The target is a DUF2442 domain-containing protein from Bacillota: MEYEKIYVETLVRFPAEGGMRPVAVIWENGSRFEIDRIKFIDRAPARVSAVLPMRYTCVMGGREKYLYFEEEGLRWFVERERL

The starting antibody Fv, numbered sequentially along each chain, is: VH: QVQLPESGPRLVKPSETLSLTCSVSGESISSRNLYSTWIRQHPGKGLEWIGNILYSGRTYYSPSLKTRLTISIDTSKNQFYLRLNSATAADTAVYYCARDREILLNGYPVTAGMAVWGQGTTVTVSS VL: DIVMTQSPLSLPVTPGEPASISCRSSQSLTPDDAPITVDWYLQKPGQSPQLLIYLASYRFSGVPDRFSGSGSGTYFTLKISRVEAEDVGVYYCMQDNQIPYTFGQGTKVEIK

The predicted pose of the binder on its target:
């Protein structure tokens, strides 16, 4: 099973009480995908990353999906199965 | 202490609209990204997820009910609602509302789903 | 739709003895290393459901440590290490991996 890393523009809130909360992903075609819930956060390997990113287990569009954050470079990515 | 009493008519005639209110106390329904959810349980049967709503008004519905179903929210009254059009006897059930709870898990604020439930209200659809 | 299949559907137990309930999904719910999509509920007689276990294995606040959950992929288990009389009721597993969210049929636990 092959996967590709897709860096995505991510809208992030930084609440006054601290931390950060991703709220939406903007796809290359301009489509906006809202993040409704964050179910879990852990430091976990992605299939496509040599760096151990922070993994956000999110609900988007009624489905559970992983969103990854790389602290170096402040970049967000998703994994997509290659067809 | 969070409480979620359900209210509404207990008897609904066939073809009419089933309408229920969940009144939330002890927390604001607008303060976090927490789903407000409707679940039902037919007589002698298990649990069925109906749908949910966020404080923003975003909804997700069970596909089997979607064409008849409206879930709505009024943040000023701290209430959310179930409306099921064209009721039939098959809609006879105990209806529950439930809400997510924010929790601290391994140092991170995350969401546990359907952590708080109302007491349930029985709705009978009958002539 | 993801079908959640519980076994057994009826579980008579003797107080003090262990009990085990399984839940199987019609498709994989999680990647291999993070079984985070199955919750367990208990509905005691005459009561609303209450959350016992979330994310397959985490006990919700106030749930006794005799309850434990495990599993990943398509197979999940709830265990009660020593059943007490207050544990009677119907146990449901549920997936919230994708809509529609679905429950198992329920397992009725009762004292012999």
């Amino acid at each position: 099973m092959e996967y590709e890393k897709i860096y995505v523009e991510t809208l992030v809130r930084f609440p006054a009480e601290g931390g950060m909360r991703p709220v939406a992903v903007i796809w290359e075609n301009g489509s906006r995908f809202e993040i409704d819930r964050i179910k879990f956060i852990d430091r976990a390997p992605a299939r496509v990353s040599a760096v151990l990113p922070m993994r956000y287990t999110c609900v988007m569009g009624g489905r559970e999906k992983y969103l990854y954050f790389e602290e170096e470079g402040l970049r967000w990515f998703v994994e997509r199965e290659r067809l | 202490q969070v409480q979620l009493p359900e209210s509404g008519p207990r008897l609904v005639k066939p073809s009419e609209t089933l309408s229920l209110t969940c009144s939330v106390s002890g927390e604001s329904i607008s303060s976090r990204n927490l789903y407000s959810t409707w679940i039902r349980q037919h007589p002698g049967k298990g649990l069925e997820w109906i749908g949910n709503i966020l404080y923003s008004g975003r909804t997700y519905y069970s596909p089997s009910l979607k064409t008849r179903l409206t879930i709505s929210i009024d943040t000023s009254k701290n209430q959310f609602y179930l409306r099921l059009n064209s009721a039939t006897a098959a809609d006879t059930a105990v209806y529950y509302c439930a809400r997510d709870r924010e929790i601290l898990l391994n140092g991170y604020p995350v969401t546990a789903g359907m952590a708080v439930w109302g007491q349930g209200t029985t709705v009978t659809v009958s002539s | 739709d993801i079908v959640m299949t519980q076994s057994p559907l009826s579980l008579p137990v003797t107080p003090g003895e262990p009990a085990s309930i399984s839940c199987r999904s019609s498709q994989s719910l999680t990647p291999d290393d993070a079984p985070i999509t199955v919750d367990w509920y208990l509905q005691k007689p005459g009561q609303s459901p209450q959350l016992l276990i979330y994310l397959a294995s985490y006990r919700f606040s106030g749930v006794p440590d005799r309850f434990s959950g495990s599993g990943s992929g398509t197979y999940f288990t709830l265990k009660i290490s020593r059943v007490e009389a207050e544990d009677v009721g119907v146990y449901y597993c549920m997936q919230d991996n994708q809509i529609p969210y679905t429950f198992g049929q329920g397992t009725k636990v009762e004292i012999k």

Every structure and outcome here reflects a computer model's view of the interface, not a laboratory measurement.

Q: VH Y60 hydrogen-bonds to target D36 and lies against G61 and G62. VH D100 pairs with target R37, and VL D96 with R37 and K39. True or false: VH Y60K, VH D100E and VL D96E together weaken predicted binding.

A: True, and greatly. The model cannot place the variant reliably. Losing the ring or lengthening the acids could be responsible.

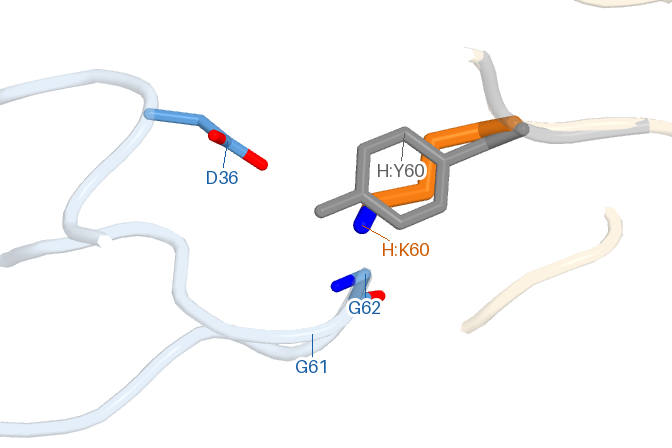
VH Y60K overlaid on the baseline pose near target D36, G61 and G62, with the old side chain gray, the new one orange and the target blue. Dashes in these pictures mark polar contacts in a single prediction; a bond that most other predictions lack is treated as absent in the text.

Q: VH V110, in CDR-H3, rests on target K39, F40 and I41. Could you tell me whether VH V110I tends to improve or spoil predicted binding?

A: It tends to spoil it. Isoleucine keeps those neighbors, and VH R32 gains a salt bridge to target E17, but CDR-L3 loses contacts along target G62 to E64. The extra methyl may shift the binder's seating.

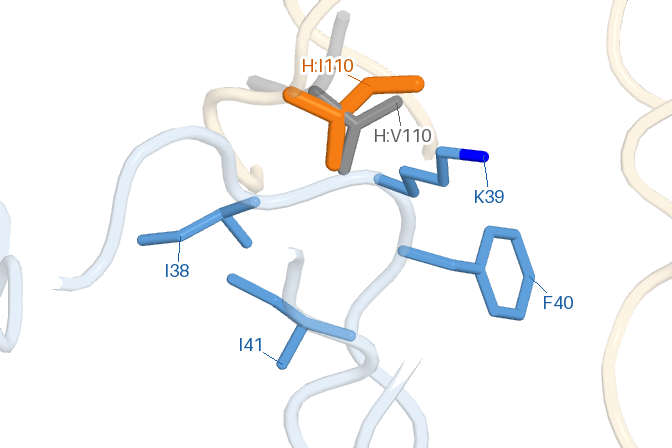
VH V110I beside target I38 to I41.

Q: VH T111 bonds backbone to backbone with target I38, VL L55 touches target F40, and VL Q98 hydrogen-bonds to target R63. Would a variant with VH T111Y, VL L55N and VL Q98E outcompete the baseline?

A: No, it is predicted to lose badly, with no dependable pose. Tyrosine may crowd the backbone pairing, and polar asparagine may suit F40 poorly.

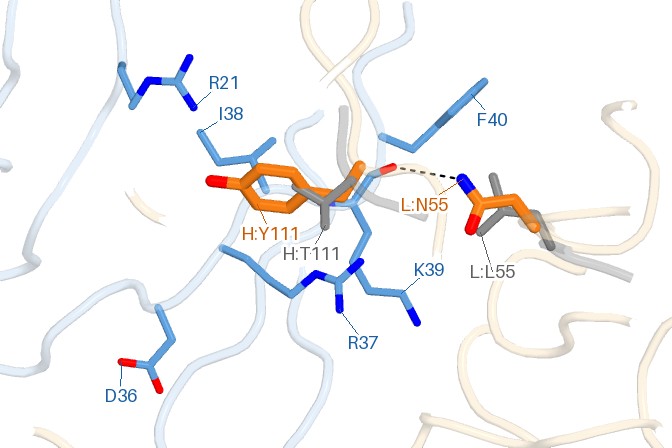
VH T111Y and VL L55N near target R21 and D36 to F40.

Q: VL N97 hydrogen-bonds to target E64 through both backbone and side chain. True or false: VL N97W weakens predicted binding.

A: True, by a wide margin. No clear pose emerges, perhaps because the indole is too bulky where the backbones meet.

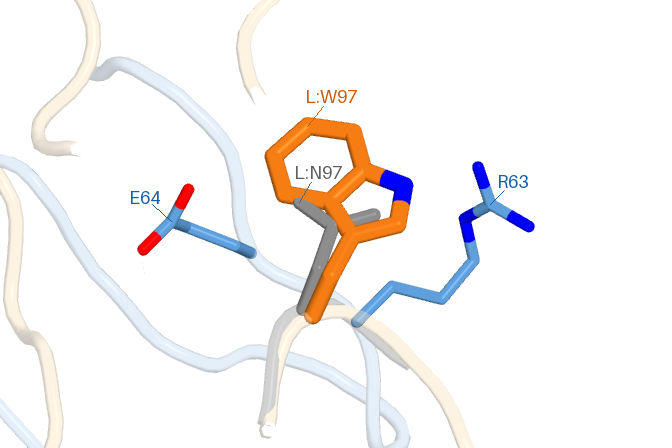
VL N97W overlaid on the baseline pose near target R63 and E64.

Q: Return to VH V110, against target K39 to I41. Does VH V110W tend to improve or spoil predicted binding?

A: It spoils it severely, and the placement becomes uncertain. With isoleucine already costly, space here is probably limited.

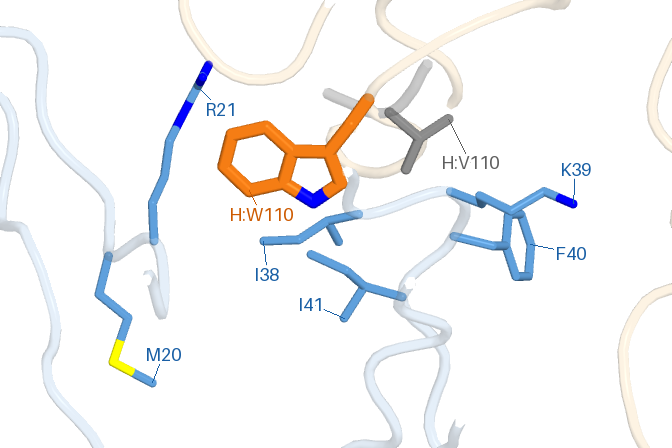
VH V110W near target M20, R21 and I38 to I41.

Q: VL D96 forms salt bridges with target R37 and K39, close to the like charge of E64. Would VL D96E alone outcompete the baseline?

A: No, it is expected to fall far behind, without a settled pose. The charge is unchanged, so reach probably matters: a longer acid may overshoot its partners or approach E64. This substitution could by itself explain the first step.

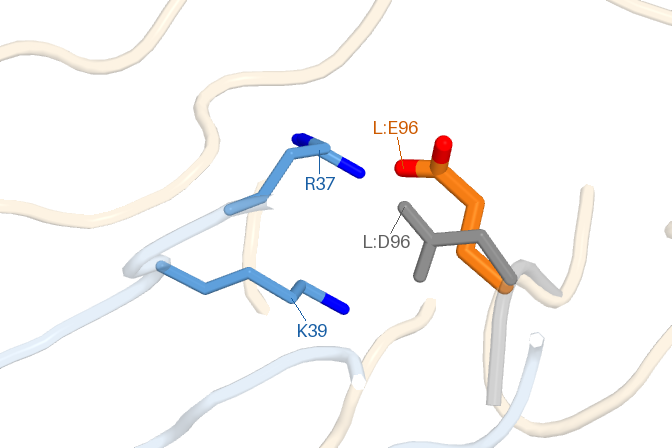
VL D96E overlaid on the baseline pose near target R37 and K39.

Q: VH L54 touches target D36, VH Y108 covers target I41 and M54, and VH T111 pairs with target I38. True or false: VH L54R, Y108E and T111V weaken predicted binding.

A: True, drastically, and the model finds no trustworthy arrangement. Glutamate on a hydrophobic patch is one suspect, and the lost threonine hydroxyl is another.

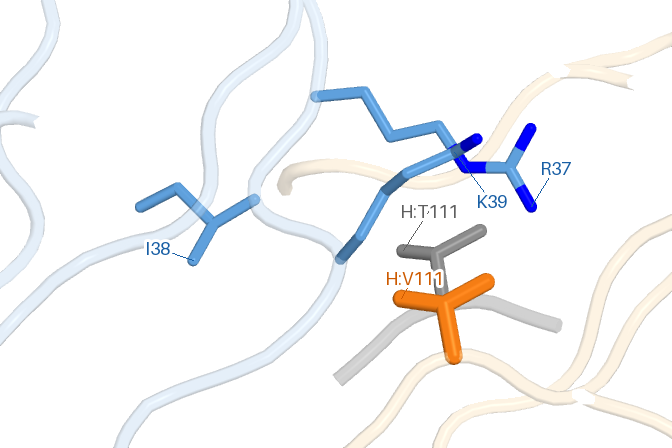
VH T111V beside target R37, I38 and K39.

Q: VH L54 sits against target D36, VL D33 pairs with target R55, and VL I36 touches target T57. Would you say VH L54K, VL D33K and VL I36R improve or spoil predicted binding?

A: They spoil it badly, leaving the pose unresolved. Replacing an acid with lysine opposite R55 plausibly turns attraction into repulsion, though it is not tested alone.

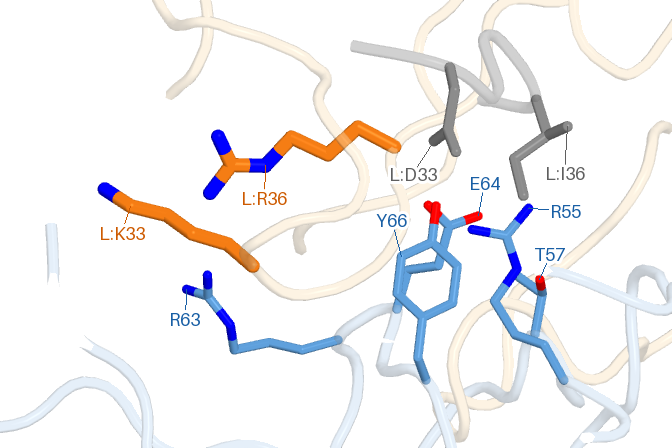
VL I36R and D33K overlaid on the baseline pose near target R55, T57, R63, E64 and Y66.

Q: VH Y35 hydrogen-bonds to target D36 and leans on R37. VH Y108 meets target I41 and M54, and VL T37 meets target E64. Would VH Y35E, VH Y108W and VL T37K outcompete the baseline?

A: No, the prediction is far poorer, with no reliable docking. Among the possible causes, glutamate puts a like charge where tyrosine bonds to D36.

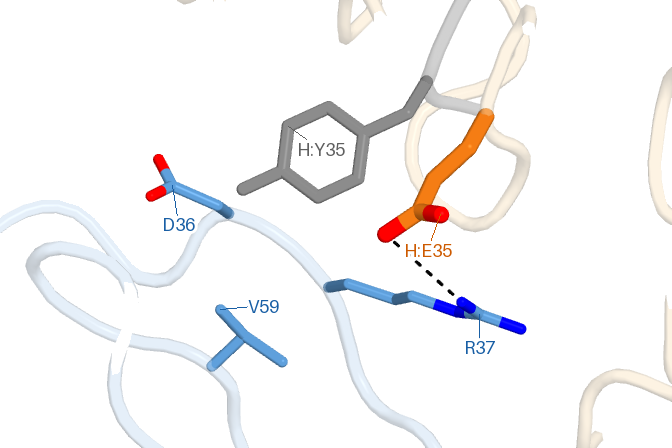
VH Y35E near target D36, R37 and V59.

Q: Take VH T111 alone, the backbone partner of target I38. True or false: VH T111H weakens predicted binding.

A: True, sharply, and the complex is no longer well defined. Even a backbone contact can depend on its side chain, and a ring probably prevents the close approach.

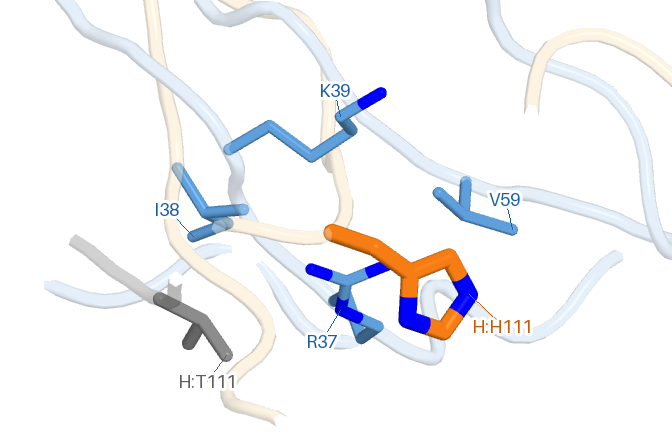
VH T111H overlaid on the baseline pose near target R37 to K39 and V59.

Q: VH Y60 contacts target D36, G61 and G62, VH V110 contacts target K39 to I41, and VL A34 grazes target R55 and Y66. Do VH Y60H, VH V110Y and VL A34M tend to improve or spoil predicted binding?

A: They tend to spoil it, and the pose is doubtful. A ring at VH 110 may again be too large, or histidine may fall short of D36.

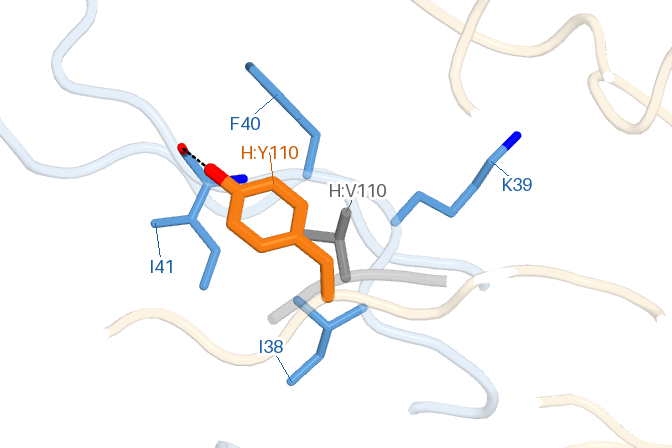
VH V110Y beside target I38 to I41.

Q: VL I99 rests on target G62 and bonds to it backbone to backbone. Would VL I99T outcompete the baseline?

A: Yes, it is predicted to, and it becomes the baseline. Threonine keeps the backbone bond while giving up the packing. VH Y60 gains a hydrogen bond to the G62 backbone, VH V110 reaches target I38, and VL D96 adds a backbone hydrogen bond with target K39. A smaller, polar side chain may let the binder settle closer.

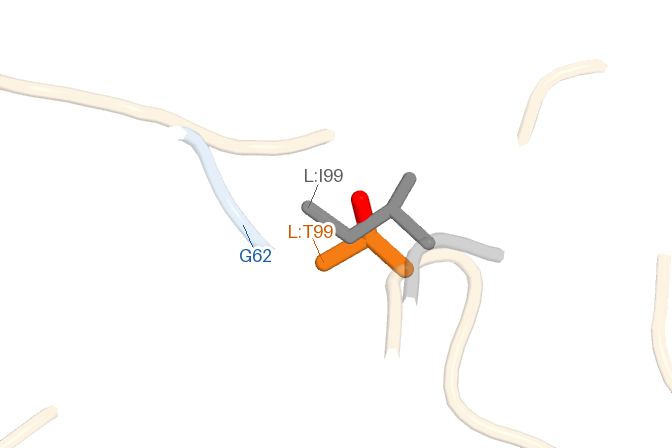
VL I99T beside target G62.

Q: VH Y60 now hydrogen-bonds to target D36 and G62, VH T111 pairs with target I38, and VL D32 with target R47. True or false: VH Y60F, VH T111K and VL D32Y weaken predicted binding.

A: True, heavily, with no convincing pose. A hydroxyl and a salt bridge disappear while VH 111 grows, and any of these could be the cause.

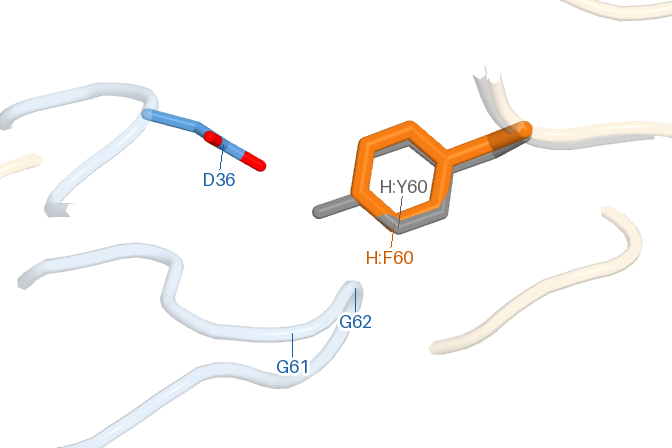
VH Y60F overlaid on the baseline pose near target D36, G61 and G62.

Q: VH V110 now spans target I38 to I41. VL P31 has no lasting contact, and VL T37 only brushes target K39 and E64. Could you tell me whether VH V110I, VL P31R and VL T37L improve or spoil predicted binding?

A: They improve it, and all three join the baseline. VL R31 hydrogen-bonds to the target's E64 backbone and, through its own backbone, to Y66. VL L37 nestles against K39 and E64, while VH I110 keeps I38 to F40. VH R58 switches its salt bridge from target D36 to E34, and VL Y58 leaves F40. Since V110I alone hurts the starting design, the new VL contacts may carry the gain, or the changed setting may suit isoleucine.

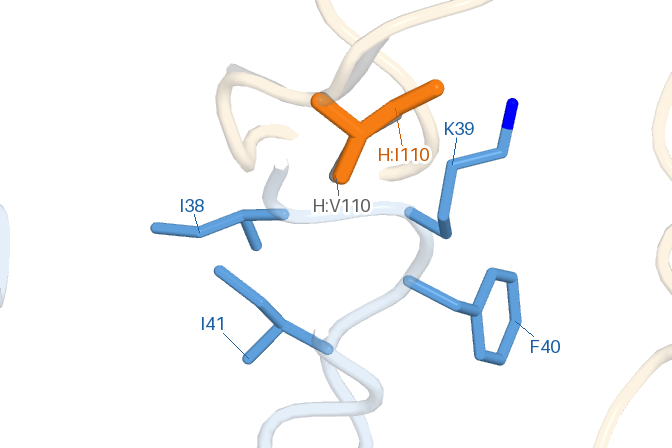
VH V110I beside target I38 to I41.

Q: VH I110 lies along target I38 to F40, VH T111 makes backbone hydrogen bonds with target I38 and K39, and VL Y101 bonds to the target's G62 backbone. Would VH I110V, VH T111I and VL Y101L outcompete the baseline?

A: No, they are expected to lose by a long way. VH V110 retains only F40, VH I111 only touches target R37, and VL L101 makes no lasting contact. VH Y35 also lets go of target D36. Losing the hydrogen bonds to the central strand and G62 probably loosens the fit.

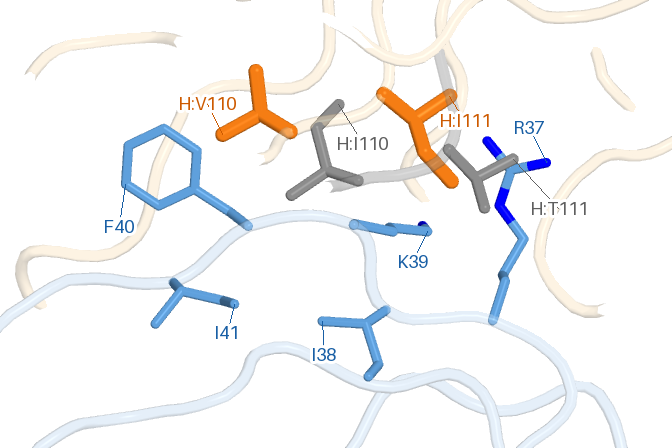
VH I110V and T111I along target R37 to I41.

Q: VH R32 lies against the like-charged target R13, VH R101 has no regular partner, and VL N97 now bonds to target E64 only through its backbone. True or false: VH R32I, VH R101E and VL N97A weaken predicted binding.

A: False, predicted binding strengthens, and this is the new baseline. VH I32 lies against target R13 and R21, VL A97 keeps the backbone bond, and VH E101 still has no steady contact. Removing positive charge near the target's arginines may help, though no substitution is isolated.

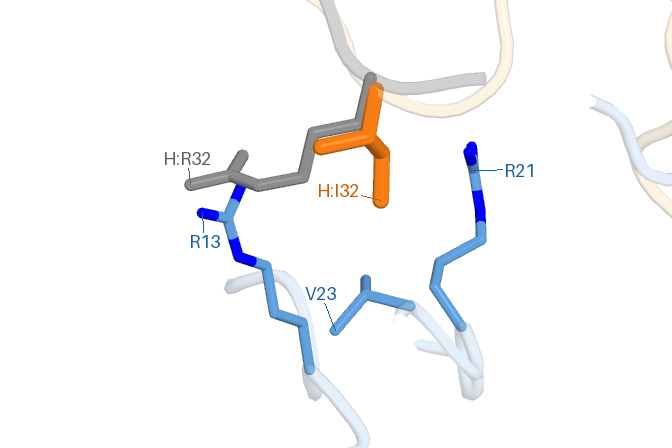
VH R32I near target R13, R21 and V23.

Q: VL D32 pairs with target R47 and touches Y66, VL D96 pairs with target R37 and K39, and VL T99 bonds to target G62. Do VL D32I, D96G and T99R tend to improve or spoil predicted binding?

A: They spoil it greatly, and the model cannot settle on a pose. Stripping acids from opposite basic residues is a likely cause, and arginine may also crowd G62.

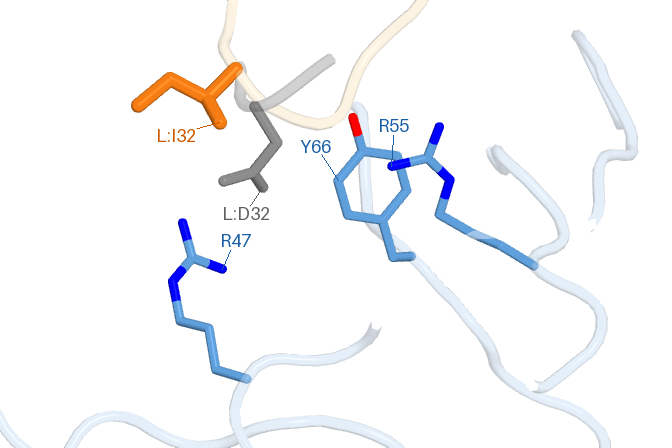
VL D32I near target R47, R55 and Y66.

The best design carries VH R32I, R101E and V110I with VL P31R, T37L, N97A and I99T. It has a confidently modelled interface and is predicted to bind far better than the start: VH: QVQLPESGPRLVKPSETLSLTCSVSGESISSINLYSTWIRQHPGKGLEWIGNILYSGRTYYSPSLKTRLTISIDTSKNQFYLRLNSATAADTAVYYCARDEEILLNGYPITAGMAVWGQGTTVTVSS VL: DIVMTQSPLSLPVTPGEPASISCRSSQSLTRDDAPILVDWYLQKPGQSPQLLIYLASYRFSGVPDRFSGSGSGTYFTLKISRVEAEDVGVYYCMQDAQTPYTFGQGTKVEIK

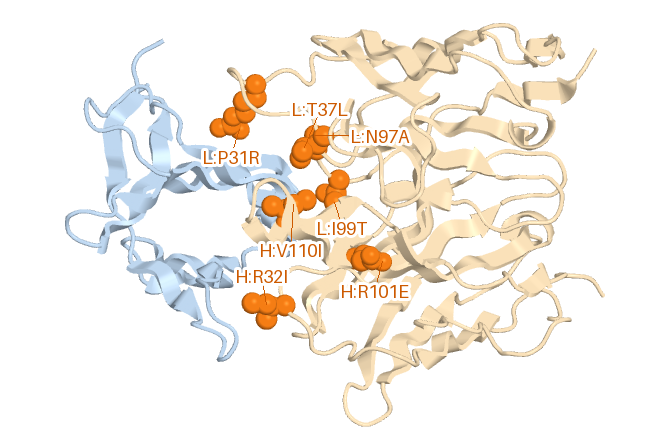
The final complex, with the target pale blue, the binder pale orange and the substituted side chains as orange spheres.

The predictions favor a binder that grips the target's D36 to I41 strand and its G62 to E64 stretch. Backbone pairing comes from VH T111, VL A97 and VL T99, all small residues. Tyrosines at VH 35, VH 60 and VL 101 supply hydrogen bonds to target D36 and G62. Aspartates at VH 100 and VL 32, 33 and 96 meet target R37, K39, R47 and R55, and at VL 96 even glutamate is disfavored. VH L105, Y108 and a modest aliphatic residue at VH 110 cover the patch around target F40 and I41, while VL R31 and L37 add contacts around target E64.

The predictions argue against rings at VH 110, VH 111 and VL 97. With less certainty, because the evidence comes from combined substitutions, they also disfavor replacing the bonding tyrosines, removing the paired acids, or setting positive charge against the target's arginines.